Biochemist: The target is a DUF1330 domain-containing protein from Hymenobacter: MLDTPPDLRLDAIVAAAAALPAEQPVVMLNLLRYRAQAAYNAPTTEPPLTGQQAFQAYVDAFLQYNDPAEFTIVFQGTAQAQLAGLPGEQWDAVALVEYRNLGVFRRWVESEFYINQVAPIRRAALADWRLLLLTRPSTQGEADTGYLRGLTAQETNY

The starting minibinder is: MRRRRRELTEEEQRQFAIRLPMYGGLSEEEAVEVYERARREYGKEAVNSNPFDLLIDLARRKRRERQ

Structure prediction before any mutation:
Amino acid sequence: MLDTPPDLRLDAIVAAAAALPAEQPVVMLNLLRYRAQAAYNAPTTEPPLTGQQAFQAYVDAFLQYNDPAEFTIVFQGTAQAQLAGLPGEQWDAVALVEYRNLGVFRRWVESEFYINQVAPIRRAALADWRLLLLTRPSTQGEADTGYLRGLTAQETNY
Amino acid sequence: MRRRRRELTEEEQRQFAIRLPMYGGLSEEEAVEVYERARREYGKEAVNSNPFDLLIDLARRKRRERQ
């Protein structure tokens, strides 16, 4: 029996929706580890797709469903080295996707399209996955890396 | 509240589903044929309930048969 990657935690999504302002922009941090071979149910003698190849279908589904006015790809990158981590921890890629608000994300992952057609692709493609919901600092808190701003302010306020 | 429900239109579903056999190695024209055959043979609901497995498998079989 192959390990399955984590599924979305619906209780966590509901709790986040209750805790955040309805129009609060959110950023989803995705950590991805691809399977060497996609785990789909096909009786064939040919090698299956790689997990990374299968994940392209997941990306295509995302782009088909979501309105480009409602999200932004903030960053995506390929992991080159794991400079710190737990033993056995490995990631292949990172994506940061900003949604206009949590409702946009919820509409996507709660759709029948996602549940029935897209989530199975994710499970087939990924050996492991993490999804963290983030918010940007407020306008007043754009200096919310306050250790740097606080340090500078102390040094200049003689 | 618009954000609550959105499902793909028939055309959007078709556009997504046709791309799946191409991952199995088919041209777009062949992918359309595989998709349309699957719809006729298995029905819309069966294709839409698990299109990735079904269409990728059919695409790989069709590509092998071309030889």

Structural biologist: All the structures and binding outcomes we discuss are computed predictions, not measurements.

Biochemist: With the starting design as the reference, what does the binder swap E7R do?

Structural biologist: Predicted binding is weaker. The binder's E7 sits in a loop, lies against target S111 and E112, and hydrogen-bonds to the backbone of E112 and F113. Arginine would remove the like-charge pairing with E112, but it cannot accept those bonds, which may matter more. The variant has no reliable bound position.

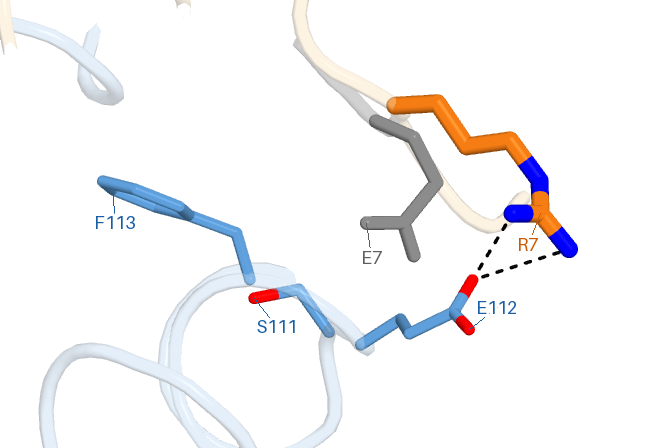
The E7R swap, with the old side chain in gray, the new one in orange, and target S111, E112 and F113 in blue. Each close-up shows one of several predicted models, with close polar atoms joined by dashes; the description keeps to bonds found in a majority of the models.

Biochemist: What about S49M, in the binder's third helix?

Structural biologist: It is predicted to be very damaging. The serine only grazes target N116, and with methionine the binder cannot be placed with confidence. There may be too little room for a longer side chain, though that faint contact does not explain so large an effect.

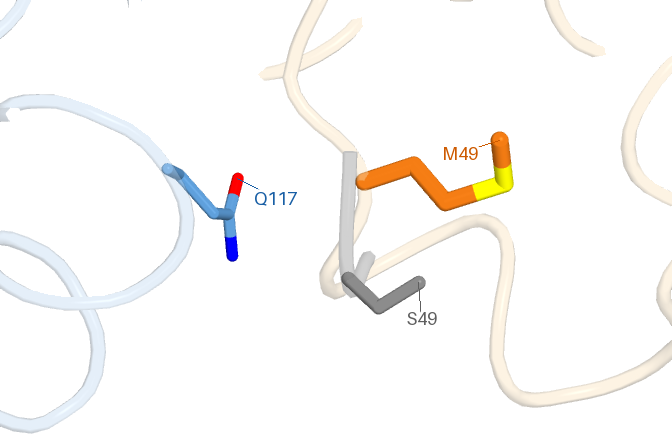
The S49M variant laid onto the earlier design's pose, with target Q117.

Biochemist: How does Q13N fare in the first helix?

Structural biologist: This variant is predicted to bind more weakly. The binder's Q13 hydrogen-bonds to target Q117. Asparagine offers the same amide on a chain one carbon shorter, so it may fall short of that partner, but the modelled complex is too uncertain to show it.

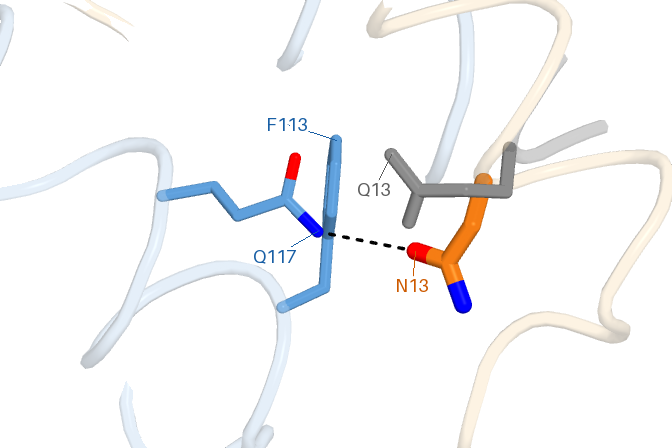
The Q13N swap with target F113 and Q117.

Biochemist: And L8V, in the loop before that helix?

Structural biologist: Weaker binding is predicted. The binder's L8 nestles against target Q64, Y65 and F113. Valine is also hydrophobic, but it is shorter and branches closer to the backbone, so it probably fills this partly aromatic patch less well. No dependable arrangement emerges for the variant.

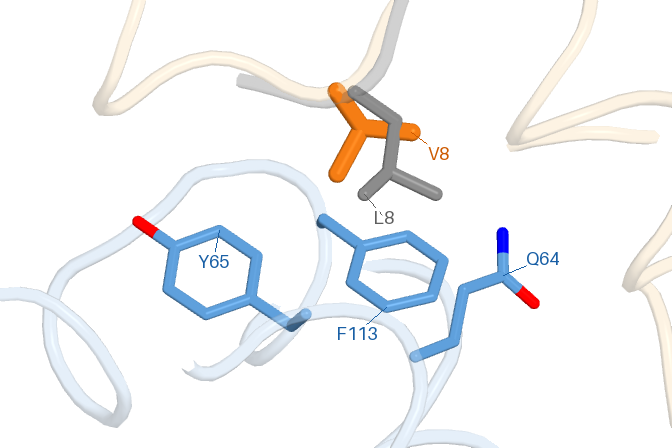
The L8V swap with target Q64, Y65 and F113.

Biochemist: What happens with Q15N?

Structural biologist: The swap is predicted to be tolerated, with binding about unchanged. At this position in the binder's first helix, glutamine and asparagine both merely brush target Q64, so there seems to be little to lose by shortening. The reference keeps Q15.

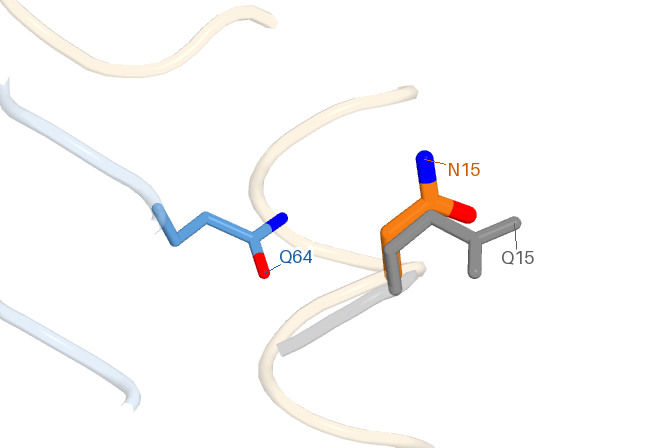
The Q15N swap with target Q64.

Biochemist: What does E7L do in the binder's loop?

Structural biologist: It weakens predicted binding. Leucine carries no charge to repel target E112, but its side chain cannot make glutamate's hydrogen bonds to the backbone of E112 and F113. The variant's placement is unsettled, so I can only infer that hydrophobic bulk is a poor substitute.

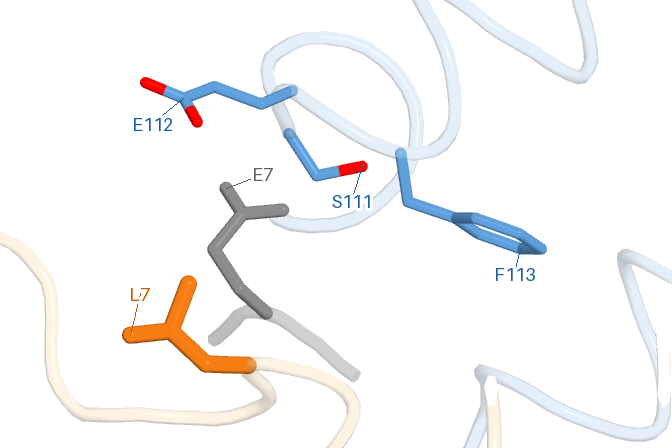
The E7L swap with target S111, E112 and F113.

Biochemist: R60D reverses a charge in the binder's fourth helix. What follows?

Structural biologist: Predicted binding stays about level. The arginine hydrogen-bonds to the backbone of target P47, while the aspartate bonds to T44 in the same target loop. Elsewhere, binder R19 stops resting against target D60. One polar contact plausibly stands in for another, and the swap is not carried forward.

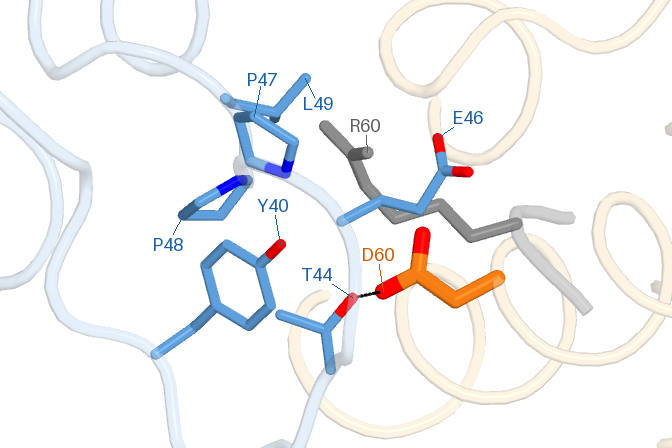
The R60D swap with target Y40, T44, E46, P47, P48 and L49.

Biochemist: How about Y23R, in the first helix?

Structural biologist: Predicted binding is much stronger, and this variant becomes the reference. The binder's tyrosine lies against target Q56 and A57 and hydrogen-bonds to target D60. Arginine stays against Q56, adds a hydrogen bond to it, and forms a salt bridge with D60. A long, positive side chain probably suits this pairing of an amide and an acid on the target helix.

Other contacts shift too. Binder R3 now meets target R106 and forms a salt bridge with target E110, binder F16 gains contact with target D60, and binder F52 loses contact with target L49. The benefit may therefore be only partly local.

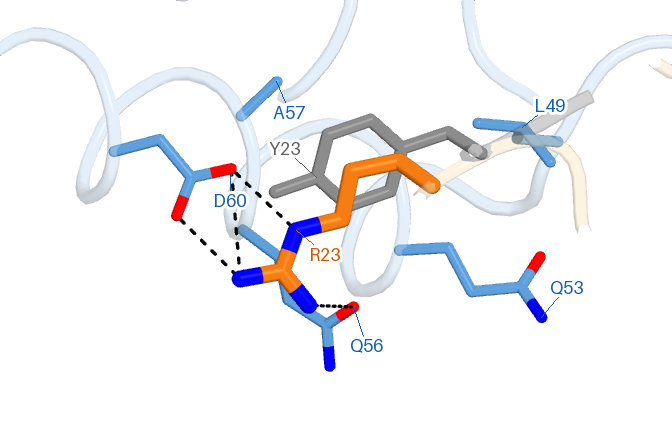
The Y23R swap with target L49, Q53, Q56, A57 and D60.

Biochemist: With R23 in place, what does A17F do?

Structural biologist: It is predicted to be highly damaging. A17, in the binder's first helix, has no lasting contact with the target, and the variant has no trustworthy docking, so contacts offer no explanation. The large ring might disturb the binder's own helix packing.

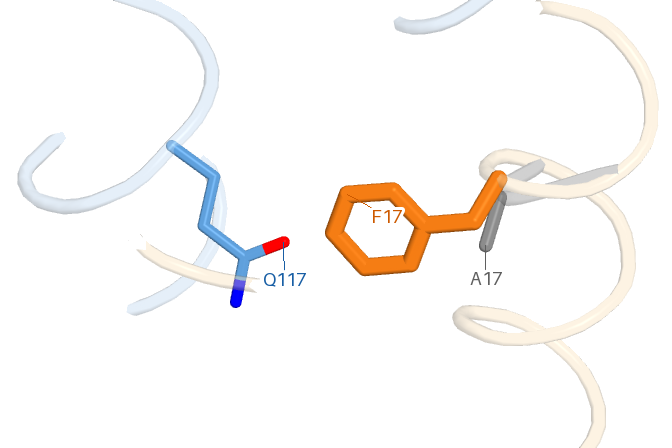
The A17F swap with target Q117.

Biochemist: What is the result of E7K?

Structural biologist: Binding is predicted to be far weaker. Glutamate's packing and backbone hydrogen bonds along target S111, E112 and F113 disappear, and lysine finds no stable partner despite the nearby negative charge. Binder F16 also loses contact with target D60, and the backbone of binder N48 loses its hydrogen bond to target Q117. As with arginine, an opposite charge apparently cannot replace a hydrogen-bond acceptor.

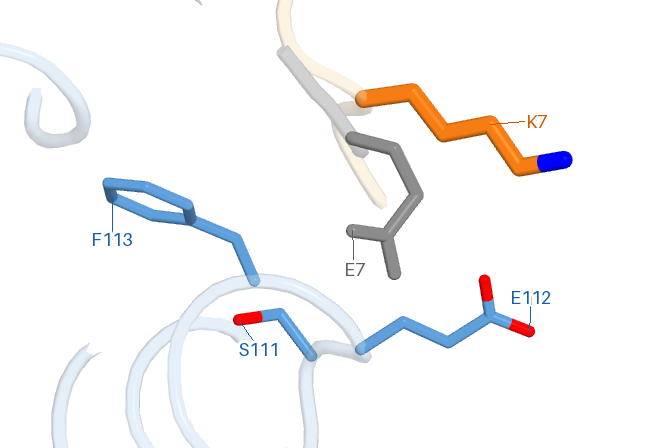
The E7K swap with target S111, E112 and F113.

Biochemist: And E12A, in the binder's first helix?

Structural biologist: Predicted binding weakens sharply. The alanine actually settles against target Q64, which the glutamate only skims. However, binder R6 loses a hydrogen bond to the backbone of Q64, and binder E7 loses both its packing against target S111 and its bond to the backbone of target E112. E12 may help position that neighbouring binder loop.

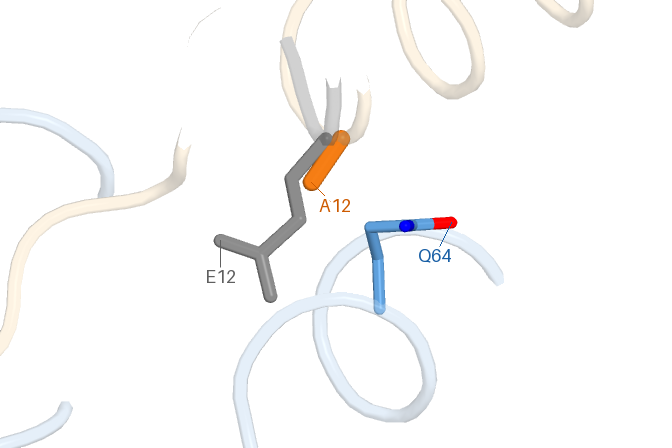
The E12A swap with target Q64.

Biochemist: What does F52V do in the fourth helix?

Structural biologist: The prediction is much weaker binding. The ring of binder F52 sits among target Y40, A54, A57 and I121, a largely hydrophobic cluster. Valine is probably too small to span them, although the variant's binding geometry is too uncertain to describe.

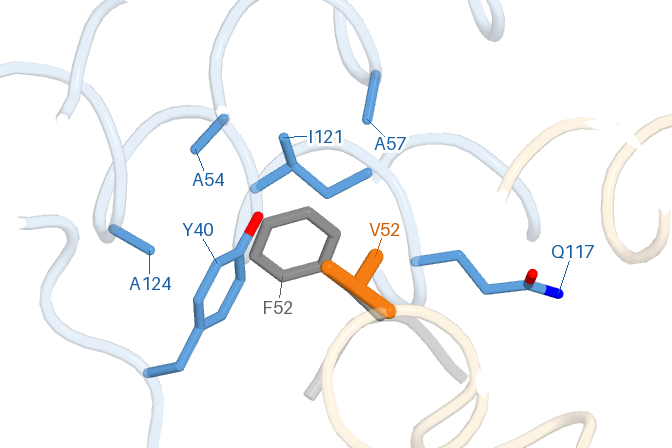
The F52V swap with target Y40, A54, A57, Q117, I121 and A124.

Biochemist: How does E7L fare in the reference that carries R23?

Structural biologist: Here it is predicted to be severely damaging. Leucine gives up glutamate's hold on target S111, E112 and F113 for a glancing touch on target Y65. Binder R3 also parts from target R106, and binder R6 loses its bond to the backbone of target Q64. Arginine, lysine and leucine all lack a side-chain acceptor, which is the likely common thread.

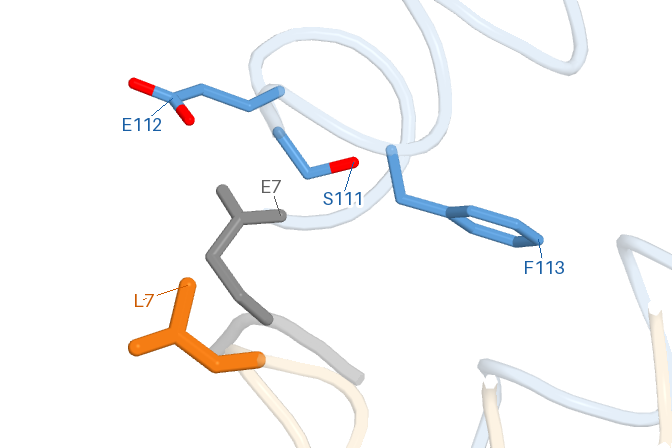
The E7L swap beside target S111, E112 and F113.

Biochemist: What about D53E, in the fourth helix?

Structural biologist: It is predicted to be advantageous, and it joins Y23R in the reference. The binder's aspartate leans on target Y40 and hydrogen-bonds to the backbone of target N41 and A42. Glutamate keeps all of that and also packs against N41. The extra carbon seems to give a closer fit to this target loop while preserving the carboxylate.

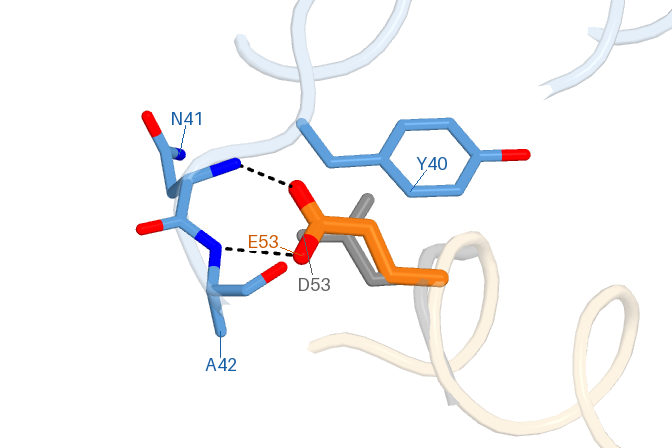
The D53E swap with target Y40, N41 and A42.

Biochemist: With both R23 and E53 in the binder, what does A17F do?

Structural biologist: Predicted binding is again far weaker. The alanine still has no persistent target contact, and phenylalanine again leaves the complex poorly defined. The same result in both backgrounds suggests limited room here, though the contacts do not establish why.

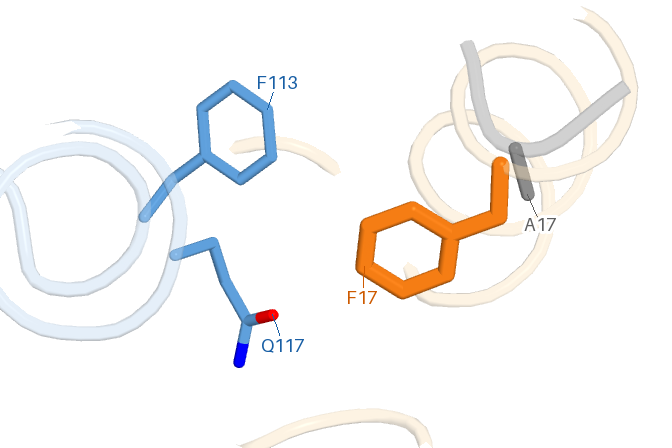
The A17F swap with target F113 and Q117.

Biochemist: And P21A, in the binder's first helix?

Structural biologist: Stronger binding is predicted, so this variant becomes the reference. Neither proline nor alanine engages the target consistently, and the changes lie elsewhere. Binder Q15 gains a hydrogen bond to target Q64, binder I56 gains packing against target Y40, and binder D57 moves from target T44 to P43. Meanwhile, binder F16 loses contact with target Q64, and binder E53 loses its bond to the backbone of target A42. Alanine restores a backbone amide hydrogen that proline lacks, so a more regular helix may seat the binder better.

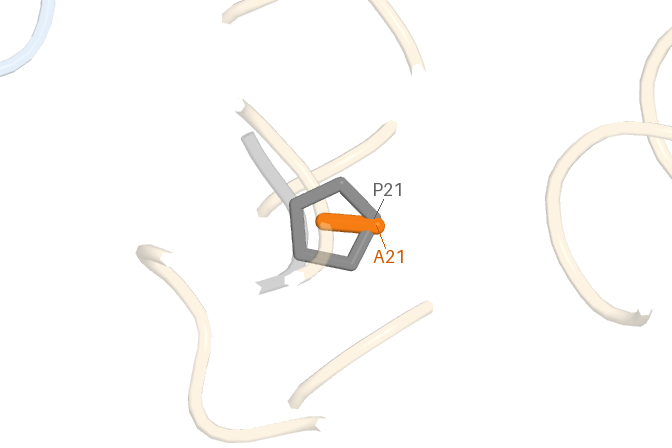
The P21A swap, with no target residue close enough to be drawn.

Biochemist: Which design comes out best overall?

Structural biologist: The one carrying P21A+Y23R+D53E, which has a confidently modelled interface and much stronger predicted binding than the start. Its sequence is: MRRRRRELTEEEQRQFAIRLAMRGGLSEEEAVEVYERARREYGKEAVNSNPFELLIDLARRKRRERQ

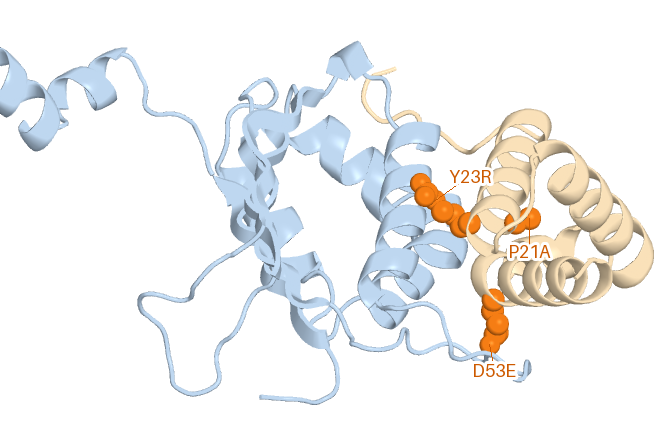
The whole final complex, with the target in pale blue, the binder in pale orange, and the side chains changed by P21A+Y23R+D53E as orange spheres.

Biochemist: So what does this target want from a binder?

Structural biologist: The predictions favor large hydrophobic side chains at the binder's anchor points: L8 against target Y65 and F113, and F52 among target Y40, L49, A54, A57 and I121. Binder F16 and I56 add packing, though no swap tests them.

Around these, they favor polar groups with enough reach. That means glutamates at binder positions 7 and 53 to accept hydrogen bonds from the target backbone, glutamine at 13 for target Q117, and arginine at 23 for target Q56 and D60. Binder E12 and A21 appear to help indirectly, while positions 15 and 60 tolerate asparagine and aspartate, respectively, in the starting design.

The predictions argue against shortening binder L8, E12, Q13 or F52, and against adding bulk at binder A17 or S49. They also disfavor trading binder E7 for a positive or hydrophobic residue, since its hydrogen bonds to the target backbone seem to outweigh the like charge beside it.